User: The target is bacterial D-alanyl-D-alanine dipeptidase.
Target sequence: MSDTTELVDLAVIFPDLEIELKYACADNITGKAIYQQARCLLHKDAITALAKSISIAQLSGLQLVIYDAYRPQQAQAMLWQACPDPQYVVDVTVGSNHSRGTAIDLTLRDEHGNILDMGAGFDEMHERSHAYHPSVPPAAQRNRLLLNAIMTGGGFVGISSEWWHFELPQAASYPLLADQFSCFISPGTQHVS
Starting binder, the first baseline: MSRRERRRIVNELIEVAMDRDFSRFEELYREQMEEASESGDEQFSEVLVAVLLVIAKRFLDDEEAEEAVEEIAQDERYREIAEEYRRRR

Here is the predicted structure of the unmutated complex.
């Protein structure tokens, strides 16, 4: 039970938070849903920080849209198989901070209902997804900096490789967690495992 | 201050920094920090500090960034975020 006492369900704690888990539907790098009985979970130590980032966004008429949070290690393995490039996906032997419950992927929606243009899509395996890539158009660079300021204001820290990804300070110091919800098993993966 | 005006100010700070006009950035930042302090708008002060840290990481060399971080660290409210910035290299 120690694994579940560290994670909090964001839909329960923040009932107005917009949650659109990309790995619970086909809109991701694998082309198919990975999470079977998905929950949007995050380490309890991040809750105060996330509440603050939500409030900061609202000061500017913006809303957070969560694309991913806690990610089972099984799901990380499936992402690695789909894109076995450590430049873009963390190998399970290293361990993703998502699987520690200490990382969150998100974007912003404005008061008109539009997702802000970030210059590259979520989980786009391309150098334009690097937070500060010089070829990103100025409007998208501004939007990425705005997201970073909102999340930094809450106490999160961004990373250089992915504009959407933010972590608790010292995120990697937390343990990798046993899988907290199930993923779909592909026929080929089932035979191999 | 309205949500629209706060967003305009943050956007302007970011745009000035993207133009690499750091003299204008510093001027605007100091004006807005002073105004937020006088009006007791602590949440907006935190947003402004976060903008400065993000801009420092993106645009400033190590010496300039350290000067900005050290100034921020003098305020107890922001010392933790400033120290985390230093650890990230």
């Amino acid at each position: 039970m120690s694994d579940t006492t560290e994670l909090v369900d964001l839909a329960v704690i923040f009932p107005d938070l917009e949650i659109e888990l990309k790995y619970a539907c086909a809109d991701n790098i694998t082309g198919k849903a990975i999470y079977q009985q998905a929950r949007c979970l995050l380490h309890k130590d991040a809750i105060t920080a996330l509440a603050k980032s939500i409030s900061i966004a609202q000061l500017s008429g913006l809303q957070l849209v969560i694309y991913d949070a806690y990610r089972p290690q099984q799901a990380q393995a499936m992402l690695w198989q789909a894109c076995p490039d450590p430049q873009y996906v963390v190998d399970v032997t290293v361990g993703s901070n998502h699987s520690r419950g200490t990382a969150i992927d998100l974007t912003l929606r404005d008061e008109h209902g539009n997702i802000l243009d970030m210059g590259a899509g979520f989980d786009e395996m391309h150098e334009r997804s690097h937070a500060y890539h010089p070829s990103v158009p100025p409007a998208a660079q501004r939007n990425r900096l705005l997201l970073n300021a909102i999340m930094t204001g809450g106490g999160f820290v961004g990373i250089s490789s992915e504009w959407w990804h933010f972590e608790l300070p010292q995120a990697a110091s937390y343990p990798l967690l046993a899988d907290q919800f199930s993923c779909f098993i592909s026929p080929g993966t089932q035979h191999v495992s | 201050m309205s949500r629209r005006e706060r967003r305009r100010i943050v956007n302007e700070l970011i745009e000035v920094a993207m133009d690499r006009d750091f003299s204008r950035f510093e001027e605007l930042y100091r004006e807005q920090m002073e105004e937020a302090s006088e009006s007791g708008d602590e949440q907006f002060s935190e947003v402004l500090v976060a903008v400065l840290l993000v801009i420092a990481k993106r645009f400033l060399d190590d010496e300039e960034a350290e000067e900005a971080v050290e100034e921020i660290a003098q305020d107890e409210r922001y010392r933790e975020i400033a120290e985390e910035y230093r650890r990230r290299r």
The structures and binding effects discussed here are all computed; they may be plausible, but none has been measured.
Take Met18Phe first. Met18 is on the binder's helix 1, against the target's Pro138, Gln141, Arg142 and Leu145. Is the variant predicted to be a worse binder than the baseline?

Expert: Yes, it is predicted to bind worse, so Met18 stays. The model can't place the variant with confidence, so there are no new contacts to read. One inference is that a rigid aromatic ring suits this mixed surface less well than methionine's flexible chain.

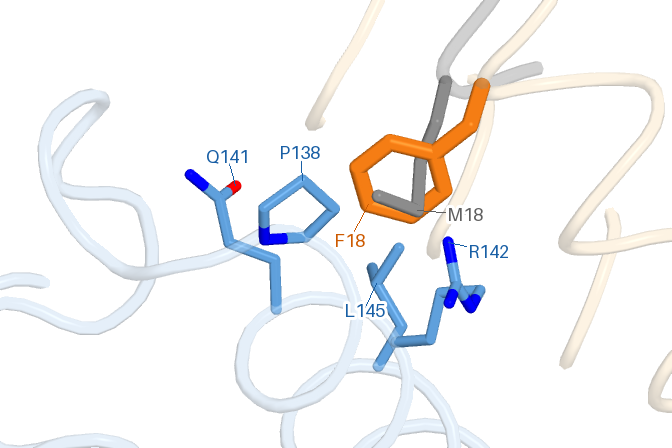
Met18Phe, with the old side chain in gray, the new one in orange and the target's Pro138, Gln141, Arg142 and Leu145 in blue. Each close-up shows one of several predicted models, with close polar atoms joined by dashes; the text counts only contacts that most of the models share.

User: Next is Val54Trp. Val54 is on the binder's helix 3 and touches the target's Asn148. Better binder, worse binder, or equivalent?

Expert: Worse binder, by a large predicted margin, and the baseline is unchanged. Again the variant gets no reliable placement, so its contacts are unknown. Tryptophan is far bulkier than valine, and there may be no room for it here.

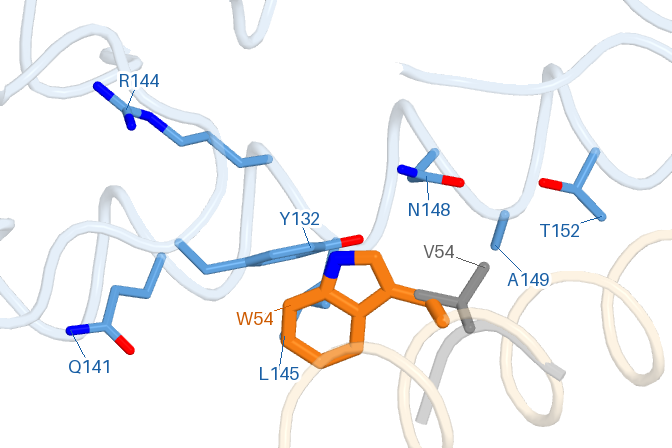
Val54Trp, laid onto the earlier design's pose, near the target's Tyr132, Gln141, Arg144, Leu145, Asn148, Ala149 and Thr152.

User: Now Ala50Leu, also on helix 3. Ala50 sits against the target's Ala149 and Thr152. Does the binder hold the target more or less avidly after the swap, as predicted?

Expert: Apparently neither; predicted binding looks about the same, and the baseline keeps Ala50. Leu50 rests on the target's Gly153 instead. Nearby, the binder's Val47 loses Ile56 and its Ile81 loses Thr152, while Arg3 gains a hydrogen bond to the backbone of Gln58. The larger side chain seems to trade contacts rather than add to them.

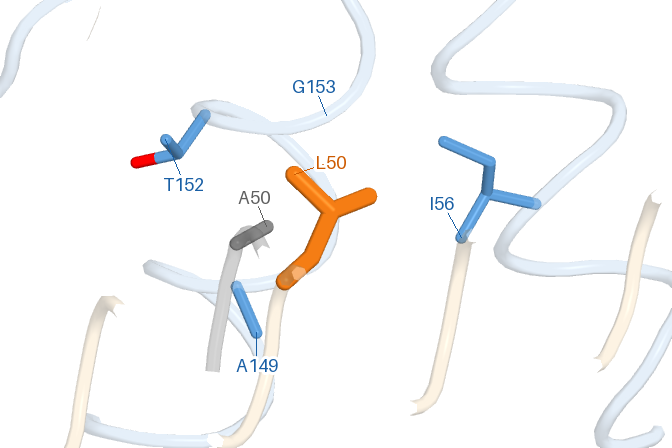
Ala50Leu, with the target's Ile56, Ala149, Thr152 and Gly153.

User: Consider Arg3Pro, near the start of helix 1. Arg3 lies along the target's Gln58, Leu59 and Gly61. Is the variant predicted to bind more tightly than the baseline?

Expert: Yes, much more tightly according to the prediction, so Arg3Pro is carried forward and the baseline now has Pro3. The proline touches only the target's Ser60, and elsewhere the binder's Arg58 picks up Leu145. The contacts don't explain a gain this large: the new residue reaches less of the target than the old one did.

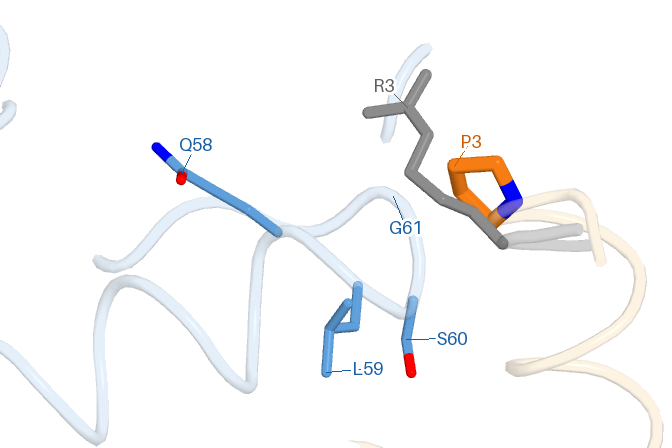
Arg3Pro, with the target's Gln58, Leu59, Ser60 and Gly61.

User: Back to position 54, this time with Val54Ser. In the new baseline, Val54 meets the target's Asn148, Ala149 and Thr152. Would the swap hurt how the binder is expected to stick?

Expert: Yes, it's predicted to hurt, and valine stays. Ser54 forms a hydrogen bond with the target's Asn148 and still touches Ala149, but it loses Thr152. The likely reason is that serine is smaller and more polar, and the hydrogen bond doesn't make up for the lost apolar contact.

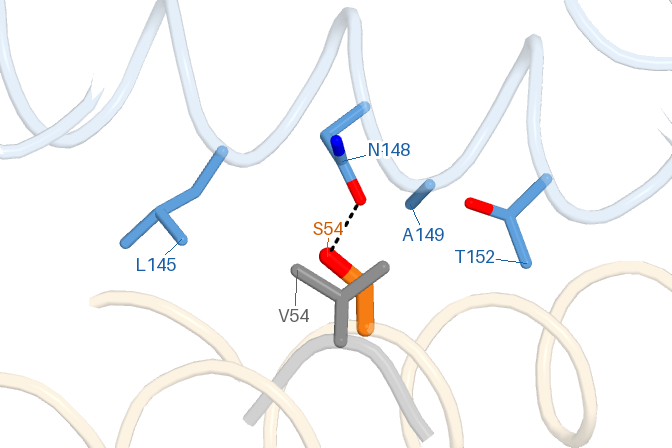
Val54Ser, with the target's Leu145, Asn148, Ala149 and Thr152.

User: What about Gln43Ser? Gln43 is on helix 3 and rests on the target's Leu59. Gain, loss, or neutral for predicted binding?

Expert: Neutral: the prediction puts it about level with the baseline, which keeps Gln43. Ser43 still touches Leu59. Both side chains are polar and uncharged, and this single contact apparently doesn't depend on the longer one.

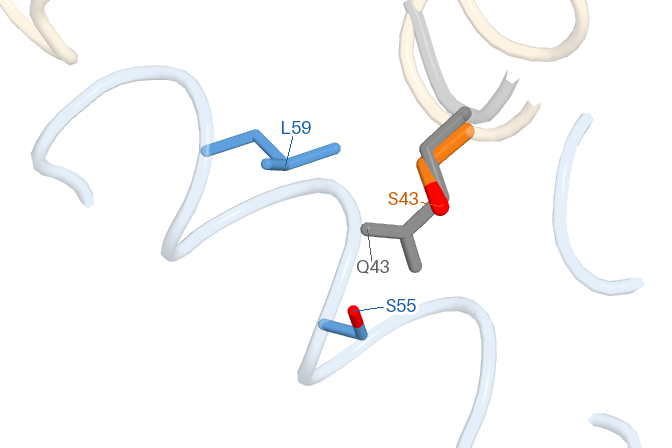
Gln43Ser, with the target's Ser55 and Leu59.

User: Now two swaps together on helix 1, Pro3Met and Arg6Ile. Pro3 touches the target's Ser60, and Arg6 lies against Leu59. Is the double variant predicted to be a worse binder than the baseline?

Expert: Yes, far worse by prediction, so Pro3 and Arg6 both stay. Oddly, the contacts grow: Met3 reaches the target's Leu59, Ser60 and Gly61, Ile6 keeps Leu59, and the binder's Leu53, Glu80 and Ile81 each gain a neighbor. The contacts therefore don't explain the loss, and the pair can't show which swap is responsible.

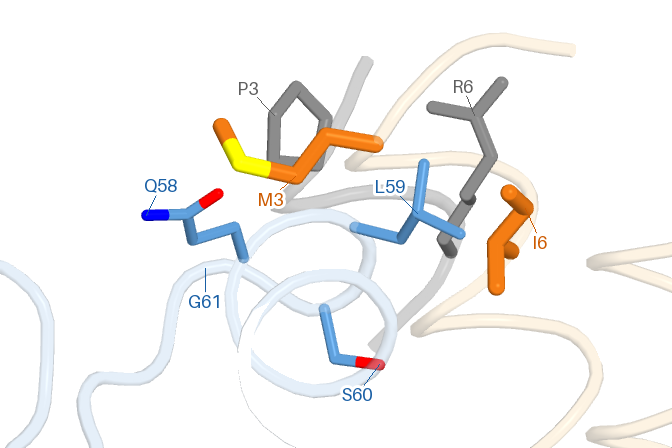
Pro3Met and Arg6Ile, with the target's Gln58, Leu59, Ser60 and Gly61.

User: Ile14Tyr, then. Ile14 is in the middle of helix 1, against the target's Arg142, Leu145 and Leu146. Better, worse, or equivalent?

Expert: Worse, and by a wide predicted margin; Ile14 stays. The variant has no pose the model trusts, so its contacts can't be described. Tyrosine is larger than isoleucine and carries a polar hydroxyl, which may be a poor match for a spot beside two leucines.

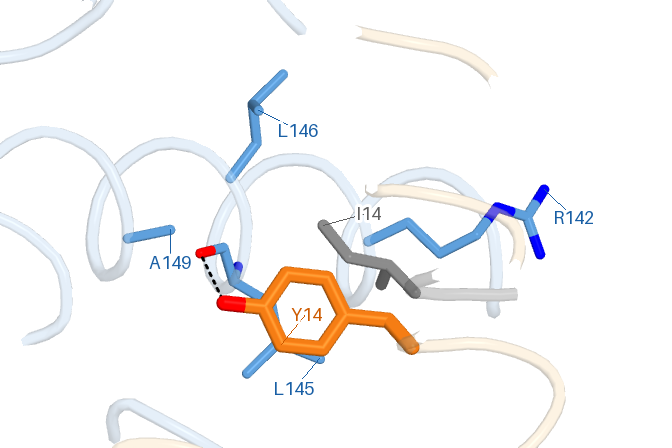
Ile14Tyr, with the target's Arg142, Leu145, Leu146 and Ala149.

User: Arg7Gln is also on helix 1. Arg7 touches the target's Ser60 and Leu62 and forms a salt bridge with Glu111. Does the swap make predicted binding more or less avid?

Expert: Much less avid, it seems from the prediction, so Arg7 stays. Gln7 keeps only Ser60, and the neighboring Asn11 lets go of the target's Arg142. Glutamine is uncharged, so it can't form the salt bridge with Glu111, and that is the probable cost.

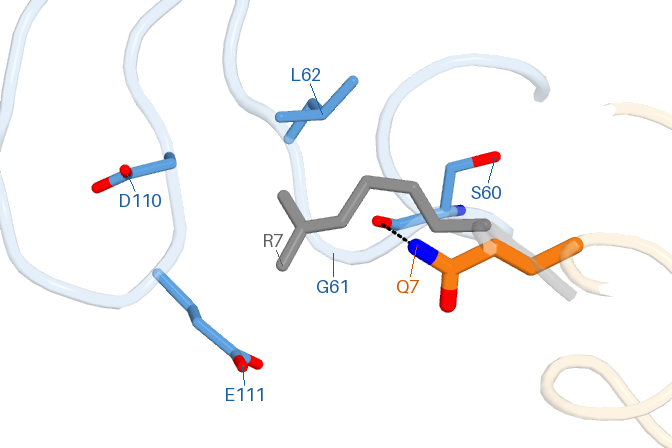
Arg7Gln, with the target's Ser60, Gly61, Leu62, Asp110 and Glu111.

User: Another pair: Asn11Leu on helix 1 and Ala50Gly on helix 3. Asn11 touches the target's Arg142, and Ala50 touches Thr152. Is this variant predicted to bind more tightly than the baseline?

Expert: Yes, far more tightly in the prediction. Both swaps are carried forward, so the baseline now has Pro3, Leu11 and Gly50. Leu11 keeps the target's Arg142 and adds Leu146, while Gly50 makes only slight contact with Ala149, Thr152 and Gly153. Around them, the binder's Arg7 gains a hydrogen bond to the backbone of Gly61, Glu46 reaches Gly153 and Val47 reaches Ala149, though Arg58 loses Leu145. An apolar leucine beside Leu146 is a plausible contributor, but the two swaps were never separated.

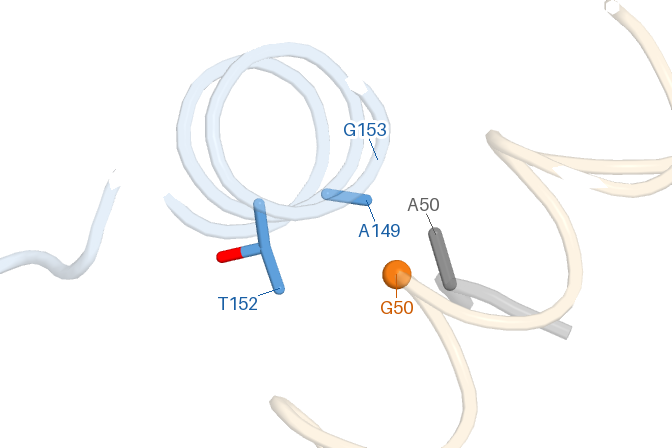
Ala50Gly, with the target's Ala149, Thr152 and Gly153.

User: Next, Arg7Val with Glu15Asn, both on helix 1. Arg7 now hydrogen-bonds to the backbone of the target's Ser60 and Gly61, touches Ser60 and Leu62, and pairs with Glu111. Glu15 forms a salt bridge with Arg142. Would the two swaps hurt expected binding?

Expert: Yes, they're predicted to hurt badly, and the baseline keeps both charged residues. Neither new side chain is placed with confidence. Both replacements are uncharged, so the salt bridges to Glu111 and Arg142 can't form, which probably matters. How much each swap contributes is unknown.

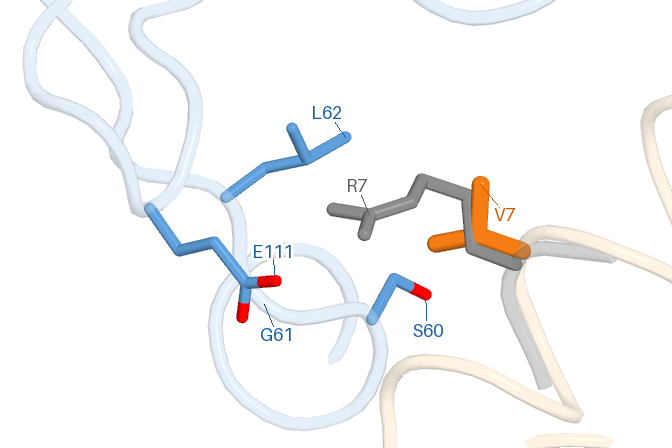
Arg7Val, with the target's Ser60, Gly61, Leu62 and Glu111.

User: Glu84Asp is a smaller change. Glu84 is on the binder's helix 5, against the target's Val157 and Pro169, and its side chain hydrogen-bonds to the backbone of Gln170. Gain, loss, or neutral?

Expert: Loss, and a large one by prediction; Glu84 stays. Asp84 touches only Pro169, without Val157 or the hydrogen bond to Gln170. Elsewhere the binder's Val47 loses Ala149 and Ile150, and Glu80 loses Pro169. The charge is the same, so the shorter side chain is the likely problem.

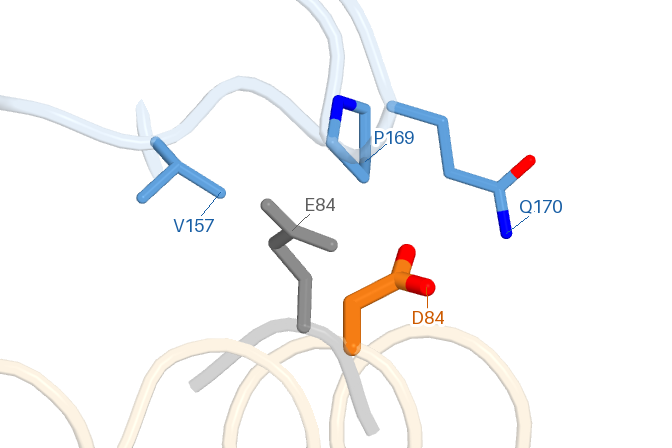
Glu84Asp, with the target's Val157, Pro169 and Gln170.

User: Arg7Tyr puts an aromatic residue where Arg7 makes its salt bridge with the target's Glu111, its hydrogen bonds to the backbone of Ser60 and Gly61, and its contacts with Ser60 and Leu62. Is it predicted to bind worse than the baseline?

Expert: Yes, far worse by prediction, and Arg7 stays again. Tyr7 keeps Ser60 and Leu62 and even adds Leu146, but the hydrogen bonds and the salt bridge are gone. Extra surface contact apparently can't replace the positive charge facing Glu111.

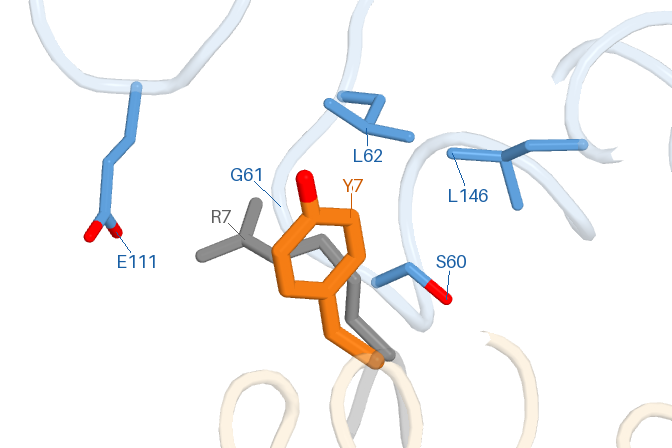
Arg7Tyr, with the target's Ser60, Gly61, Leu62, Glu111 and Leu146.

User: Now Ile14Leu together with Glu84Tyr. Ile14 touches the target's Arg142, Leu145 and Leu146; Glu84 touches Val157 and Pro169 and hydrogen-bonds to the backbone of Gln170. Better, worse, or equivalent?

Expert: Worse, again by a large predicted margin, so neither swap is kept. Leu14 holds Leu145 and Leu146 but loses Arg142. Tyr84 still touches Val157 and Pro169 but lacks the hydrogen bond to Gln170. That missing bond may be part of the cost, though the pair leaves the blame undivided.

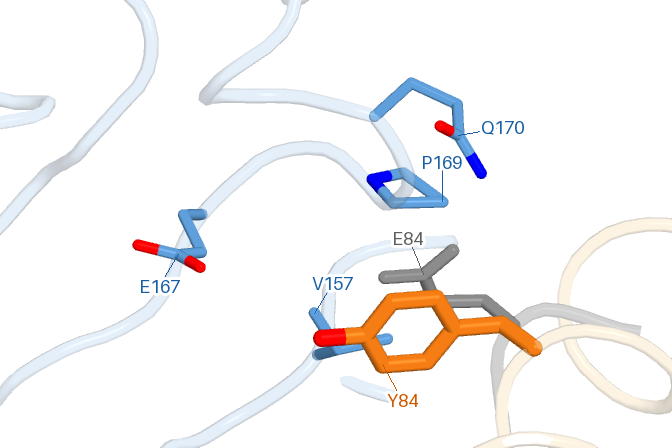
Glu84Tyr, with the target's Val157, Glu167, Pro169 and Gln170.

User: And Glu46Trp with Glu84Leu? Glu46, on helix 3, touches the target's Lys52, Ile56 and Gly153 and forms a salt bridge with Lys52. Glu84 has the same contacts as before. Is predicted binding more or less avid?

Expert: Much less avid, the prediction suggests, and both glutamates stay. Trp46 touches only Ile56, and Leu84 only Pro169. Two negative charges are lost, and with them the salt bridge to Lys52 and the hydrogen bond to Gln170. That probably hurts, but the shares can't be separated.

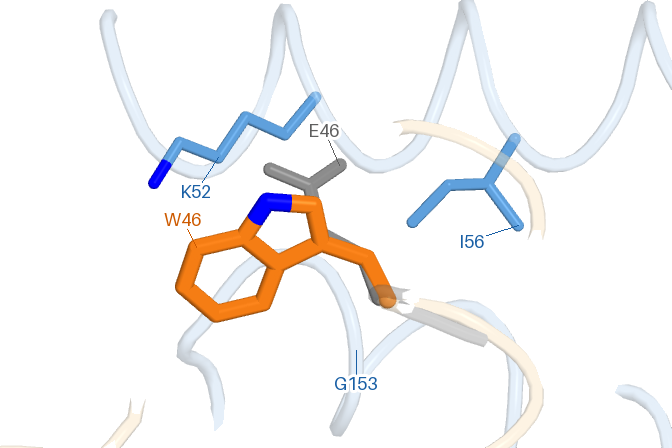
Glu46Trp, with the target's Lys52, Ile56 and Gly153.

User: Which design is the overall best, then?

Expert: The one carrying Arg3Pro, Asn11Leu and Ala50Gly, which is predicted to bind far better than the starting binder.
Final sequence: MSPRERRRIVLELIEVAMDRDFSRFEELYREQMEEASESGDEQFSEVLVGVLLVIAKRFLDDEEAEEAVEEIAQDERYREIAEEYRRRR

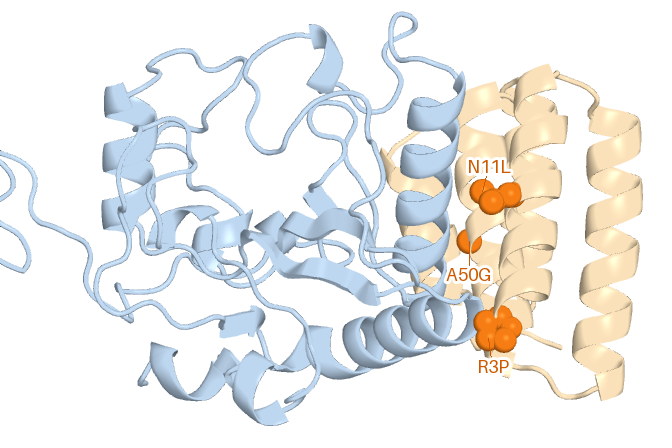
The whole final complex, with the target in pale blue, the binder in pale orange, and the side chains that differ from the start as orange spheres.

User: So what does this target want from a binder?

Expert: The predictions favor well-placed charge around an apolar center. On helix 1, position 7 wants arginine, facing the target's Glu111 and the backbone of Ser60 and Gly61; glutamine and tyrosine each fail there alone, and valine fails as part of a pair. On helix 5, position 84 wants glutamate, long enough to reach both Val157 and the backbone of Gln170. Aspartate is too short by prediction, and tyrosine and leucine fare badly in pairs. Glu15 facing Arg142 and Glu46 facing Lys52 look worth keeping, but each was changed only alongside another residue.

Between these charges, the side chains should be apolar and fitted in size. Ile14 suits Arg142, Leu145 and Leu146 better than tyrosine does, while the case against leucine is unresolved. Met18 is favored over phenylalanine, and Val54 over both bulky tryptophan and small, polar serine. Leu11, beside Arg142 and Leu146, arrived with Gly50, so its own share of the gain is uncertain. Position 50 tolerates leucine in place of alanine, and position 43 accepts glutamine or serine. Proline at position 3 is strongly favored over arginine, for reasons the contacts don't show.

What to avoid is giving up a charge that has a partner on the target, shortening a side chain that has to reach, or forcing an aromatic ring into the apolar center. Adding contacts is no guarantee either: some variants gain them and are still predicted to bind far worse.